User: The target is a DUF2442 domain-containing protein from Francisellaceae, possibly just one domain of it: MYWDIKKVNYKQHLKLEVEFVDGLKGDVCFAIDNLRGVFEPLKNTAEFKKFFIGNGHTIVWDCGVDVAPDRLHKDIKNKGVCIL

The starting design is a 63-residue minibinder: MILIKKLRDKYVFLFIEDGFIYVFDENGNQLAQIDKDGKTLFGPKVKDEKDKILIEELAEEVR

A model of the two together, with the target as the first chain:
Amino acid sequence: MYWDIKKVNYKQHLKLEVEFVDGLKGDVCFAIDNLRGVFEPLKNTAEFKKFFIGNGHTIVWDCGVDVAPDRLHKDIKNKGVCIL
Amino acid sequence: MILIKKLRDKYVFLFIEDGFIYVFDENGNQLAQIDKDGKTLFGPKVKDEKDKILIEELAEEVR
Repeated sequence: MYWDIKKVNYKQHLKLEVEFVDGLKGDVCFAIDNLRGVFEPLKNTAEFKKFFIGNGHTIVWDCGVDVAPDRLHKDIKNKGVCIL
Repeated sequence: MILIKKLRDKYVFLFIEDGFIYVFDENGNQLAQIDKDGKTLFGPKVKDEKDKILIEELAEEVR
């Protein structure tokens, strides 16, 4: 899919730069107050940096959580930034 | 508000608060968190890509 994620770079705590296979690029930011429960590990910088692109062409973290890319692509295309 | 939906042949619980949808399985494991715009984080218990699609479809049904 055109919203498949091709490349992810760590920019700063709770902020990634994401590039999609169609060439779209933008920032994905995480609101710390939304990282609760099973997502709590992402508040820790060391854990947040342990991401990779999974087999589904999404961003996956070592702690087992991942993010769906289609709405990230939509936000970045329309707004230039995506906040989770 | 709490809704009970079916994911394949199992029940899941959708907790809706402040525009977010929080999805849990029958054992209390959090499967997903979906914001007002449909942006979705999946918890570690969700490994099957088909289940991810189904979870997002359930969330859209209740909006």

How does it sit on the target?

Reply: The structures here are modeled, so every effect on binding is a prediction, not a measurement. A binder strand lies along the target, with T40 and F42 making backbone hydrogen bonds to target A68 and D66. Binder L41, Q30 and P44 meet a hydrophobic patch around target V38, F39 and V67, while the binder's helix faces the target's charged D66, D70 and R71.

User: What does K39F+G43L do to the binder?

Reply: Binder K39 forms a salt bridge with target D75 and lies against R71, C82 and L84, while G43 grazes target V38, F39, G64 and V65. The predicted effect is strongly negative, with no reliable placement of the binder. Losing the charge pair or crowding the space around the glycine could each be responsible.

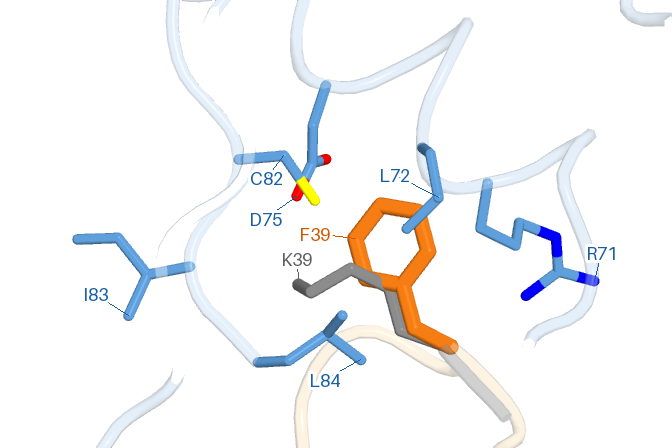
K39F is overlaid on the parent's pose near target R71, D75 and L84, with the old side chain gray, the new one orange and target residues blue. Here and below, any dashes link polar atoms that lie close in one sampled model; a bond that most other predictions lack is treated as absent in the text.

User: And Q33L+E60H?

Reply: Binder Q33 hydrogen-bonds to the backbone of target N34 and rests on F39, and E60 pairs with target R71. This mutant has a large negative predicted effect and no dependable pose. Leucine cannot make the hydrogen bond and histidine lacks the negative charge, so either loss may matter.

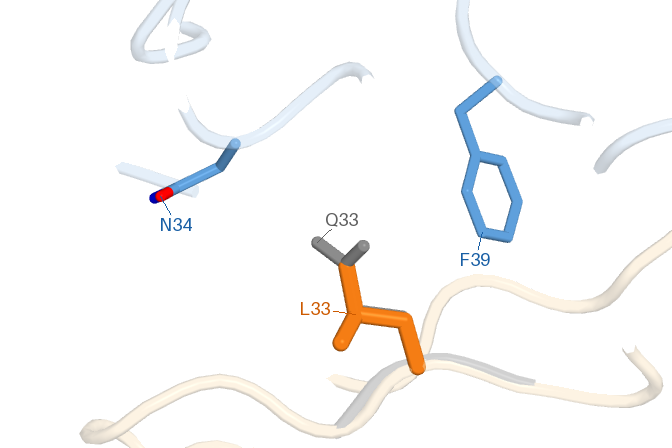
Q33L is overlaid on the parent's pose beside target N34 and F39.

User: What about K39R+G43Y?

Reply: These are again the lysine paired with target D75 and the glycine skimming target V38 and V65. The prediction is sharply negative, and the binding mode becomes uncertain. Arginine keeps the charge, so I suspect its shape or the bulk of tyrosine.

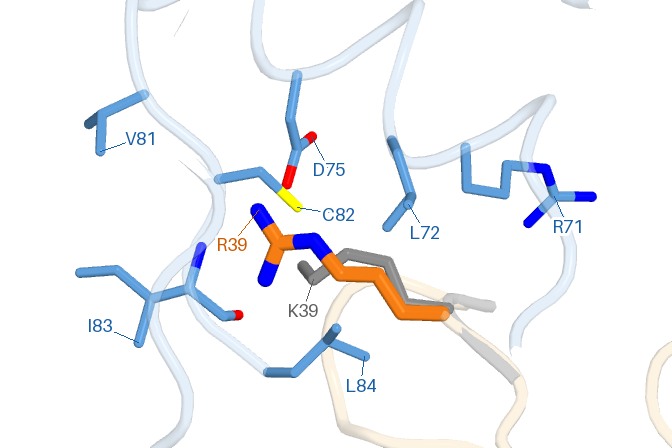
K39R is superimposed on the parent's pose near target R71, D75 and L84.

User: How does K39M+L41I fare?

Reply: Beside K39 and its bridge to target D75, binder L41 nestles against target F39 and V67. The predicted effect is very negative, with no trustworthy pose. Methionine keeps a long chain but drops the charge, and isoleucine branches nearer the backbone than leucine, which may spoil the fit.

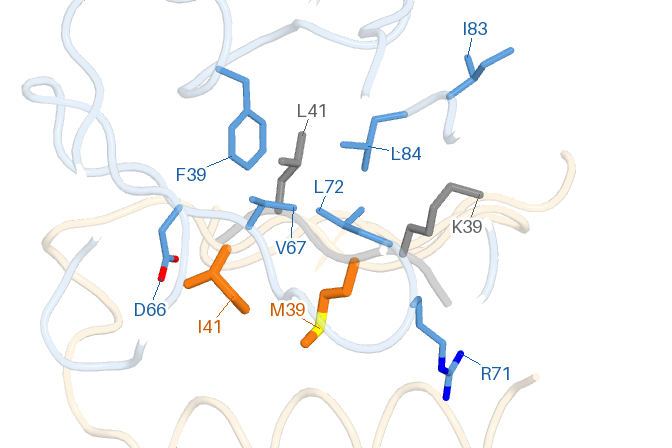
K39M and L41I are overlaid on the parent's pose near target F39, V67 and L84.

User: What happens with D37N+E49P?

Reply: Binder D37 hydrogen-bonds to target R71 through its backbone and sits near the like-charged D75. E49 is similarly close to target D66. The predicted effect is negative, and the pose is unresolved. Removing like charges should help in principle, but proline may disturb the binder's helix.

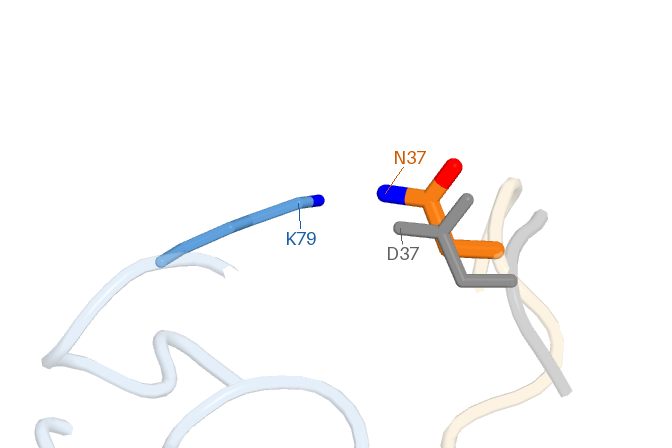
D37N is shown with target K79.

User: And Q30W+L41I?

Reply: Binder Q30 leans on target V38, and L41 on target F39 and V67. The result is a strongly negative prediction without a credible pose. Both mutants carrying L41I fare badly, though here the large tryptophan is an equally plausible cause.

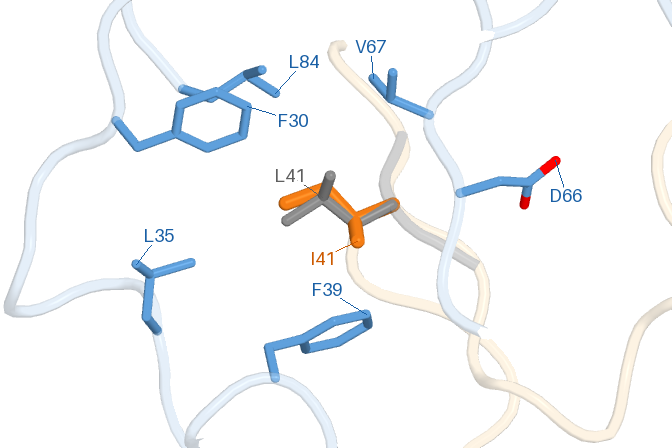
L41I is laid onto the parent's pose near target L35, F39 and V67.

User: What does L41V+E60A give?

Reply: It changes the leucine on target F39 and V67 and the glutamate paired with target R71. The predicted effect is heavily negative, and the binder finds no convincing position. Valine may be too short to fill the leucine's place, and alanine cannot form the salt bridge.

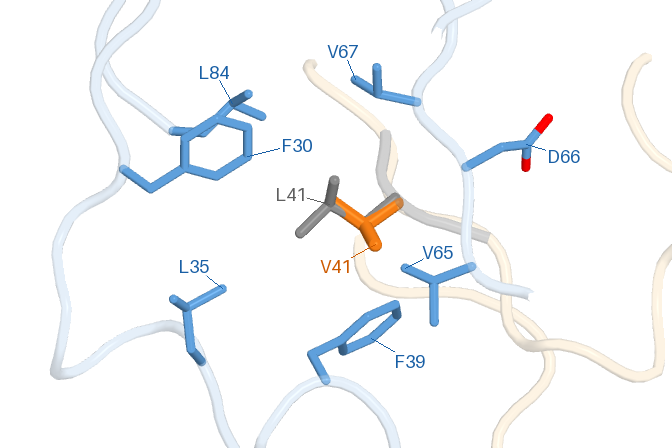
L41V is overlaid on the parent's pose near target F30, F39 and V67.

User: How about D35N+L41K?

Reply: Binder D35 only brushes target I83, whereas L41 sits on the hydrophobic patch. This pair is strongly negative in the prediction, leaving no reliable pose. Burying a charged lysine against target F39 and V67 seems the likelier problem.

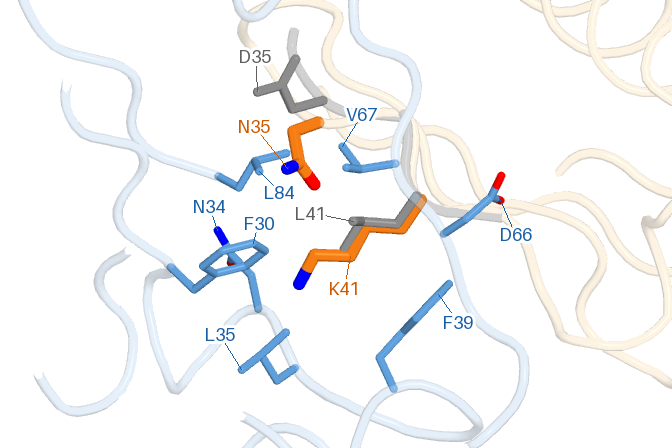
L41K and D35N are overlaid on the parent's pose near target N34, F39 and V67.

User: What about Y11E+E56R?

Reply: Binder Y11 has no stable contact with the target, and E56 lies near the like-charged target D70. The predicted effect is strongly positive, and this mutant becomes the parent sequence. R56 forms a salt bridge with D70, although it is also near target R71, and E11 makes no lasting contact. Binder E60 loses its bridge to R71, and D37 is no longer close to target D75. Turning repulsion into attraction at D70 probably explains the gain, but Y11E may contribute.

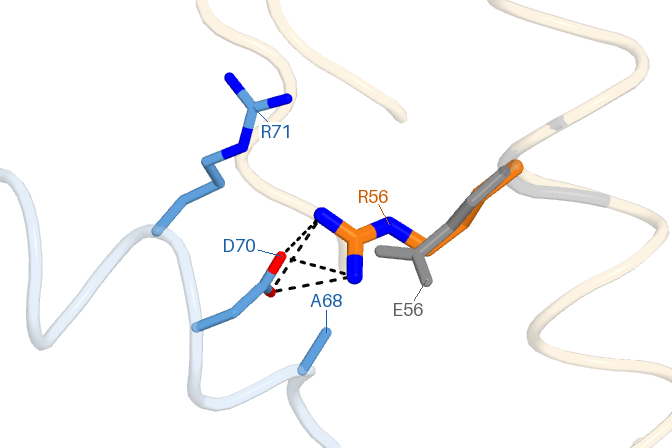
E56R is shown with target A68, D70 and R71.

User: On that parent sequence, what does K39V+T40D do?

Reply: Here binder K39 bridges to target D75 and touches C82 and L84, while T40 bonds backbone to backbone with target A68. The predicted effect is large and negative. V39 contacts target V67, R71, L72 and L84, and D40 keeps the backbone bond and adds a salt bridge with R71. That arginine also trades its hydrogen bond with the backbone of binder D37 for bonds with D35 and G38, and gains a like-charged neighbor in binder R63. Binder F42 stops packing against target D66. The new contacts apparently cannot offset this rearrangement and the lost D75 bridge.

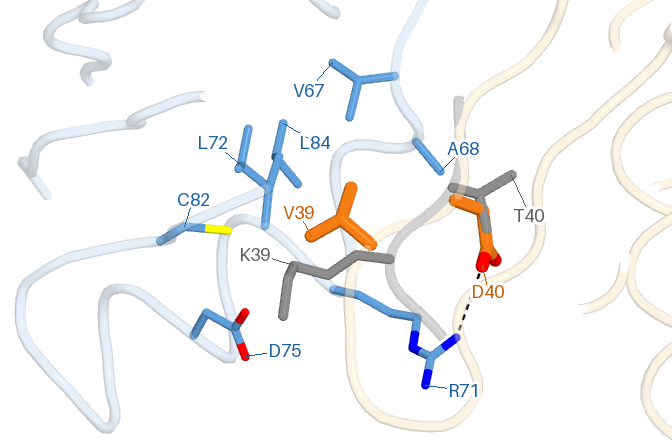
K39V and T40D are shown with target V67, A68, R71 and D75.

User: And F20Y+Q33V?

Reply: Both binder residues meet target N34, F20 by packing and Q33 by a hydrogen bond to its backbone. The prediction comes out strongly negative. Y20 hardly reaches N34, and V33 still touches target F39 but loses the hydrogen bond. A looser hold on N34 is the likely cost.

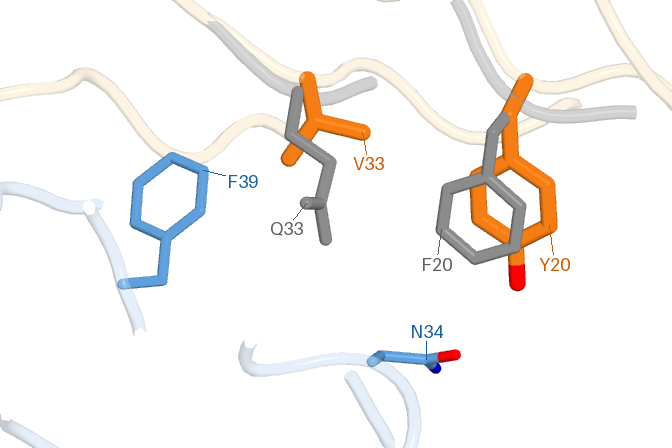
Q33V and F20Y are shown beside target N34 and F39.

User: What happens with Q30N+K52L?

Reply: Binder Q30 rests on target V38, and K52 forms a salt bridge with target D66. The predicted effect is very negative, with the pose left uncertain. Asparagine may fit V38 less well, and leucine leaves D66 without that charged partner.

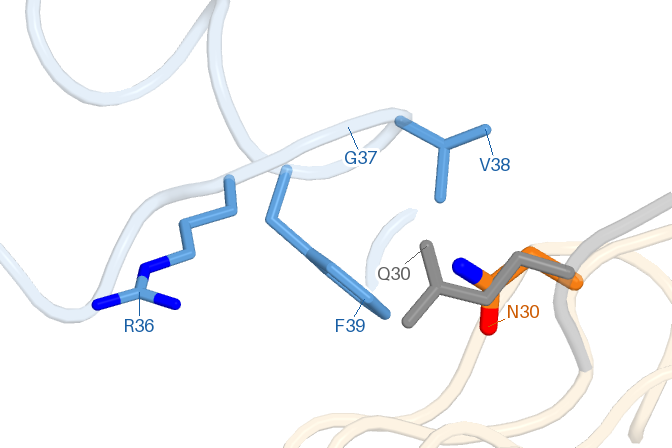
Q30N is shown near target G37, V38 and F39.

User: How does L41V+R56A fare?

Reply: Binder L41 contacts target F39 and V67, and R56 pairs with target D70 close to R71. A strongly negative effect is predicted, and no dependable pose emerges. Both side chains shrink, presumably costing hydrophobic packing and a salt bridge together, so this does not isolate the arginine's value.

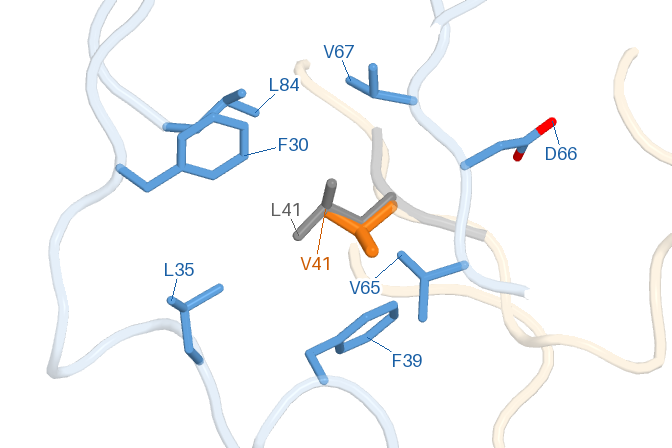
L41V is superimposed on the parent's pose near target L35, F39 and V67.

User: What about I4V+D18N?

Reply: Neither binder residue, I4 in a strand or D18 in a loop, touches the target consistently. The predicted effect is positive, so both changes join the parent sequence. V4 and N18 make no stable target contacts either, so the contacts do not explain the gain.

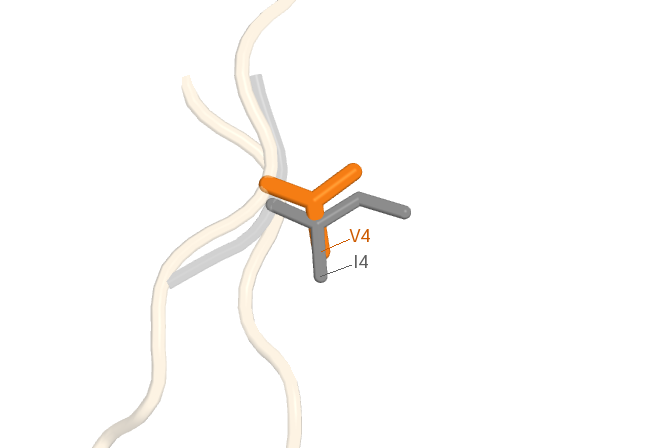
I4V is shown with no target residue near enough to draw.

User: And Q33F+G43F?

Reply: Binder Q33 holds the backbone of target N34 and touches F39, while G43 skims the surface around target V38 and V65. The predicted effect is sharply negative, with no settled binding mode. Phenylalanine cannot supply the hydrogen bond at 33 and, like leucine and tyrosine, may be too bulky at 43.

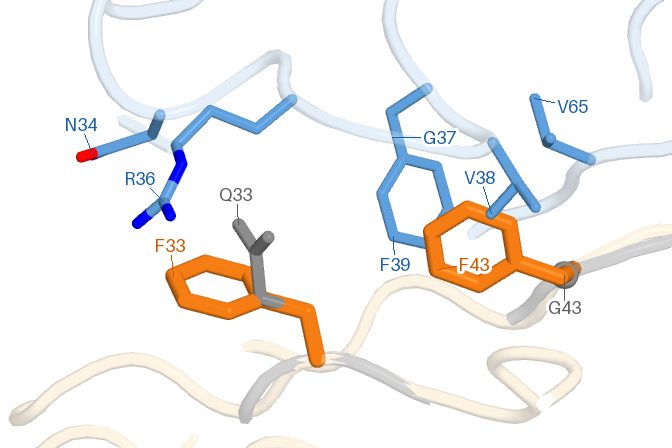
Q33F and G43F are overlaid on the parent's pose near target N34, V38, F39 and V65.

User: What does Y22W+Q33N do?

Reply: Binder Y22 has no persistent target contact, while Q33 bonds to target N34. The prediction is strongly negative, and the binder cannot be placed reliably. Asparagine keeps the amide but may be too short to reach N34, and tryptophan could disturb neighboring binder residues.

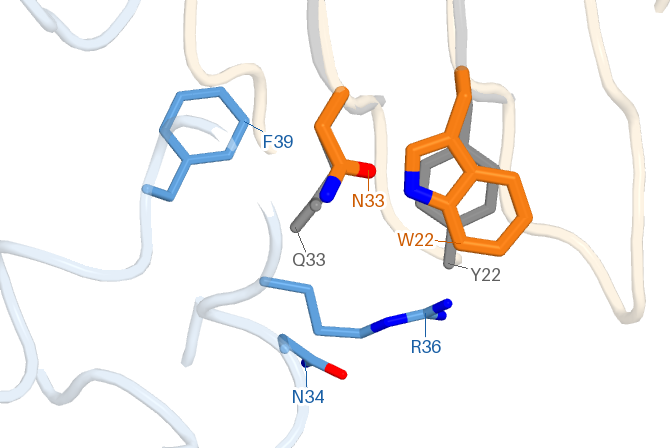
Q33N and Y22W are overlaid on the parent's pose near target N34, R36 and F39.

User: How about T40F+E49K?

Reply: Binder T40 pairs through its backbone with target A68, and E49 sits near the like-charged target D66. This mutant's predicted effect is large and negative. F40 keeps the backbone bond, and K49 finds no steady partner. A repulsion disappears and no bond is lost, so the contacts leave the drop unexplained.

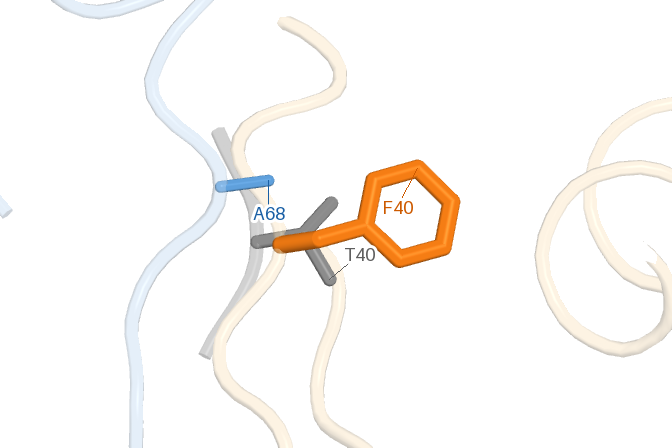
T40F is shown beside target A68.

User: What happens with P44G+E49L?

Reply: Binder P44 lies against target V38 and G64, and E49 is near target D66. The predicted effect is strongly negative. G44 only grazes target G64 and V65, and L49 has no stable contact. Losing proline's packing and rigidity is a plausible cause, although every mutant that replaces E49 also fares worse.

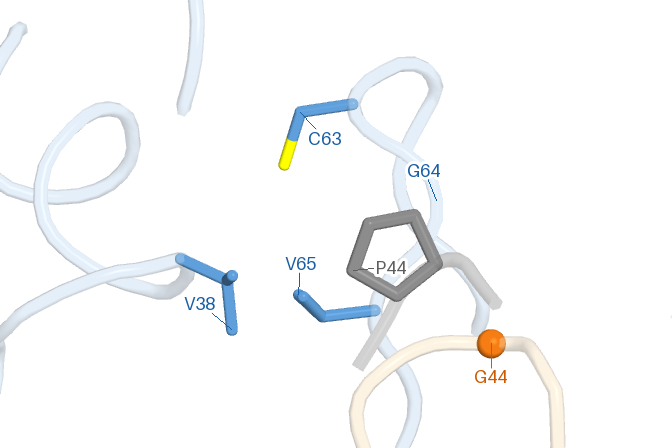
P44G is shown near target V38, G64 and V65.

User: Which design is best overall?

Reply: The one carrying I4V+Y11E+D18N+E56R, which is predicted to be far better than the start: MILVKKLRDKEVFLFIENGFIYVFDENGNQLAQIDKDGKTLFGPKVKDEKDKILIRELAEEVR

Its interface is modeled with confidence. Binder R56 pairs with target D70 and, along with F42, rests on target A68. Binder D37 is again near target D75, and the bridge from E60 to target R71 is absent.

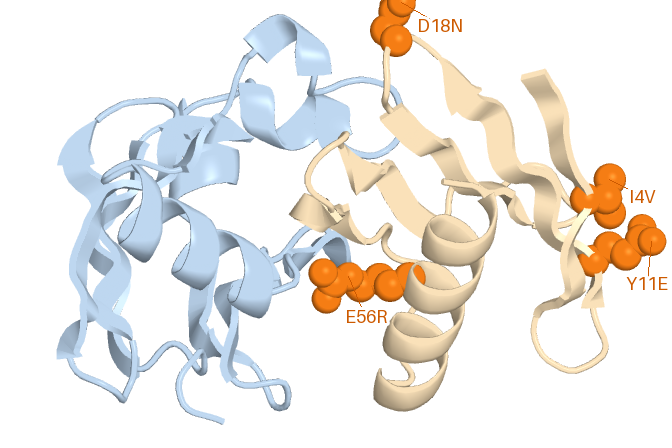
The final complex shows the target in pale blue, the binder in pale orange and the side chains that differ from the start as orange spheres.

User: So what does this target want from a binder?

Reply: The predictions favor a strand that pairs with the backbone of target D66 and A68, here through binder T40 and F42, with leucine at 41 against target F39 and V67. They favor positive side chains facing the target's aspartates: K39 for D75, K52 for D66 and R56 for D70. Binder Q33 and F20 hold target N34, with glutamine supplying a hydrogen bond, while Q30 and P44 cover target V38.

They lean against bulk at binder position 43, shorter, beta-branched or charged residues at 41, replacements for K39, T40 or Q33, and an acid facing target D70. Removing the like charge at 49 brings no predicted gain in these mutants. Because all the changes come in pairs, each single-position preference remains an inference.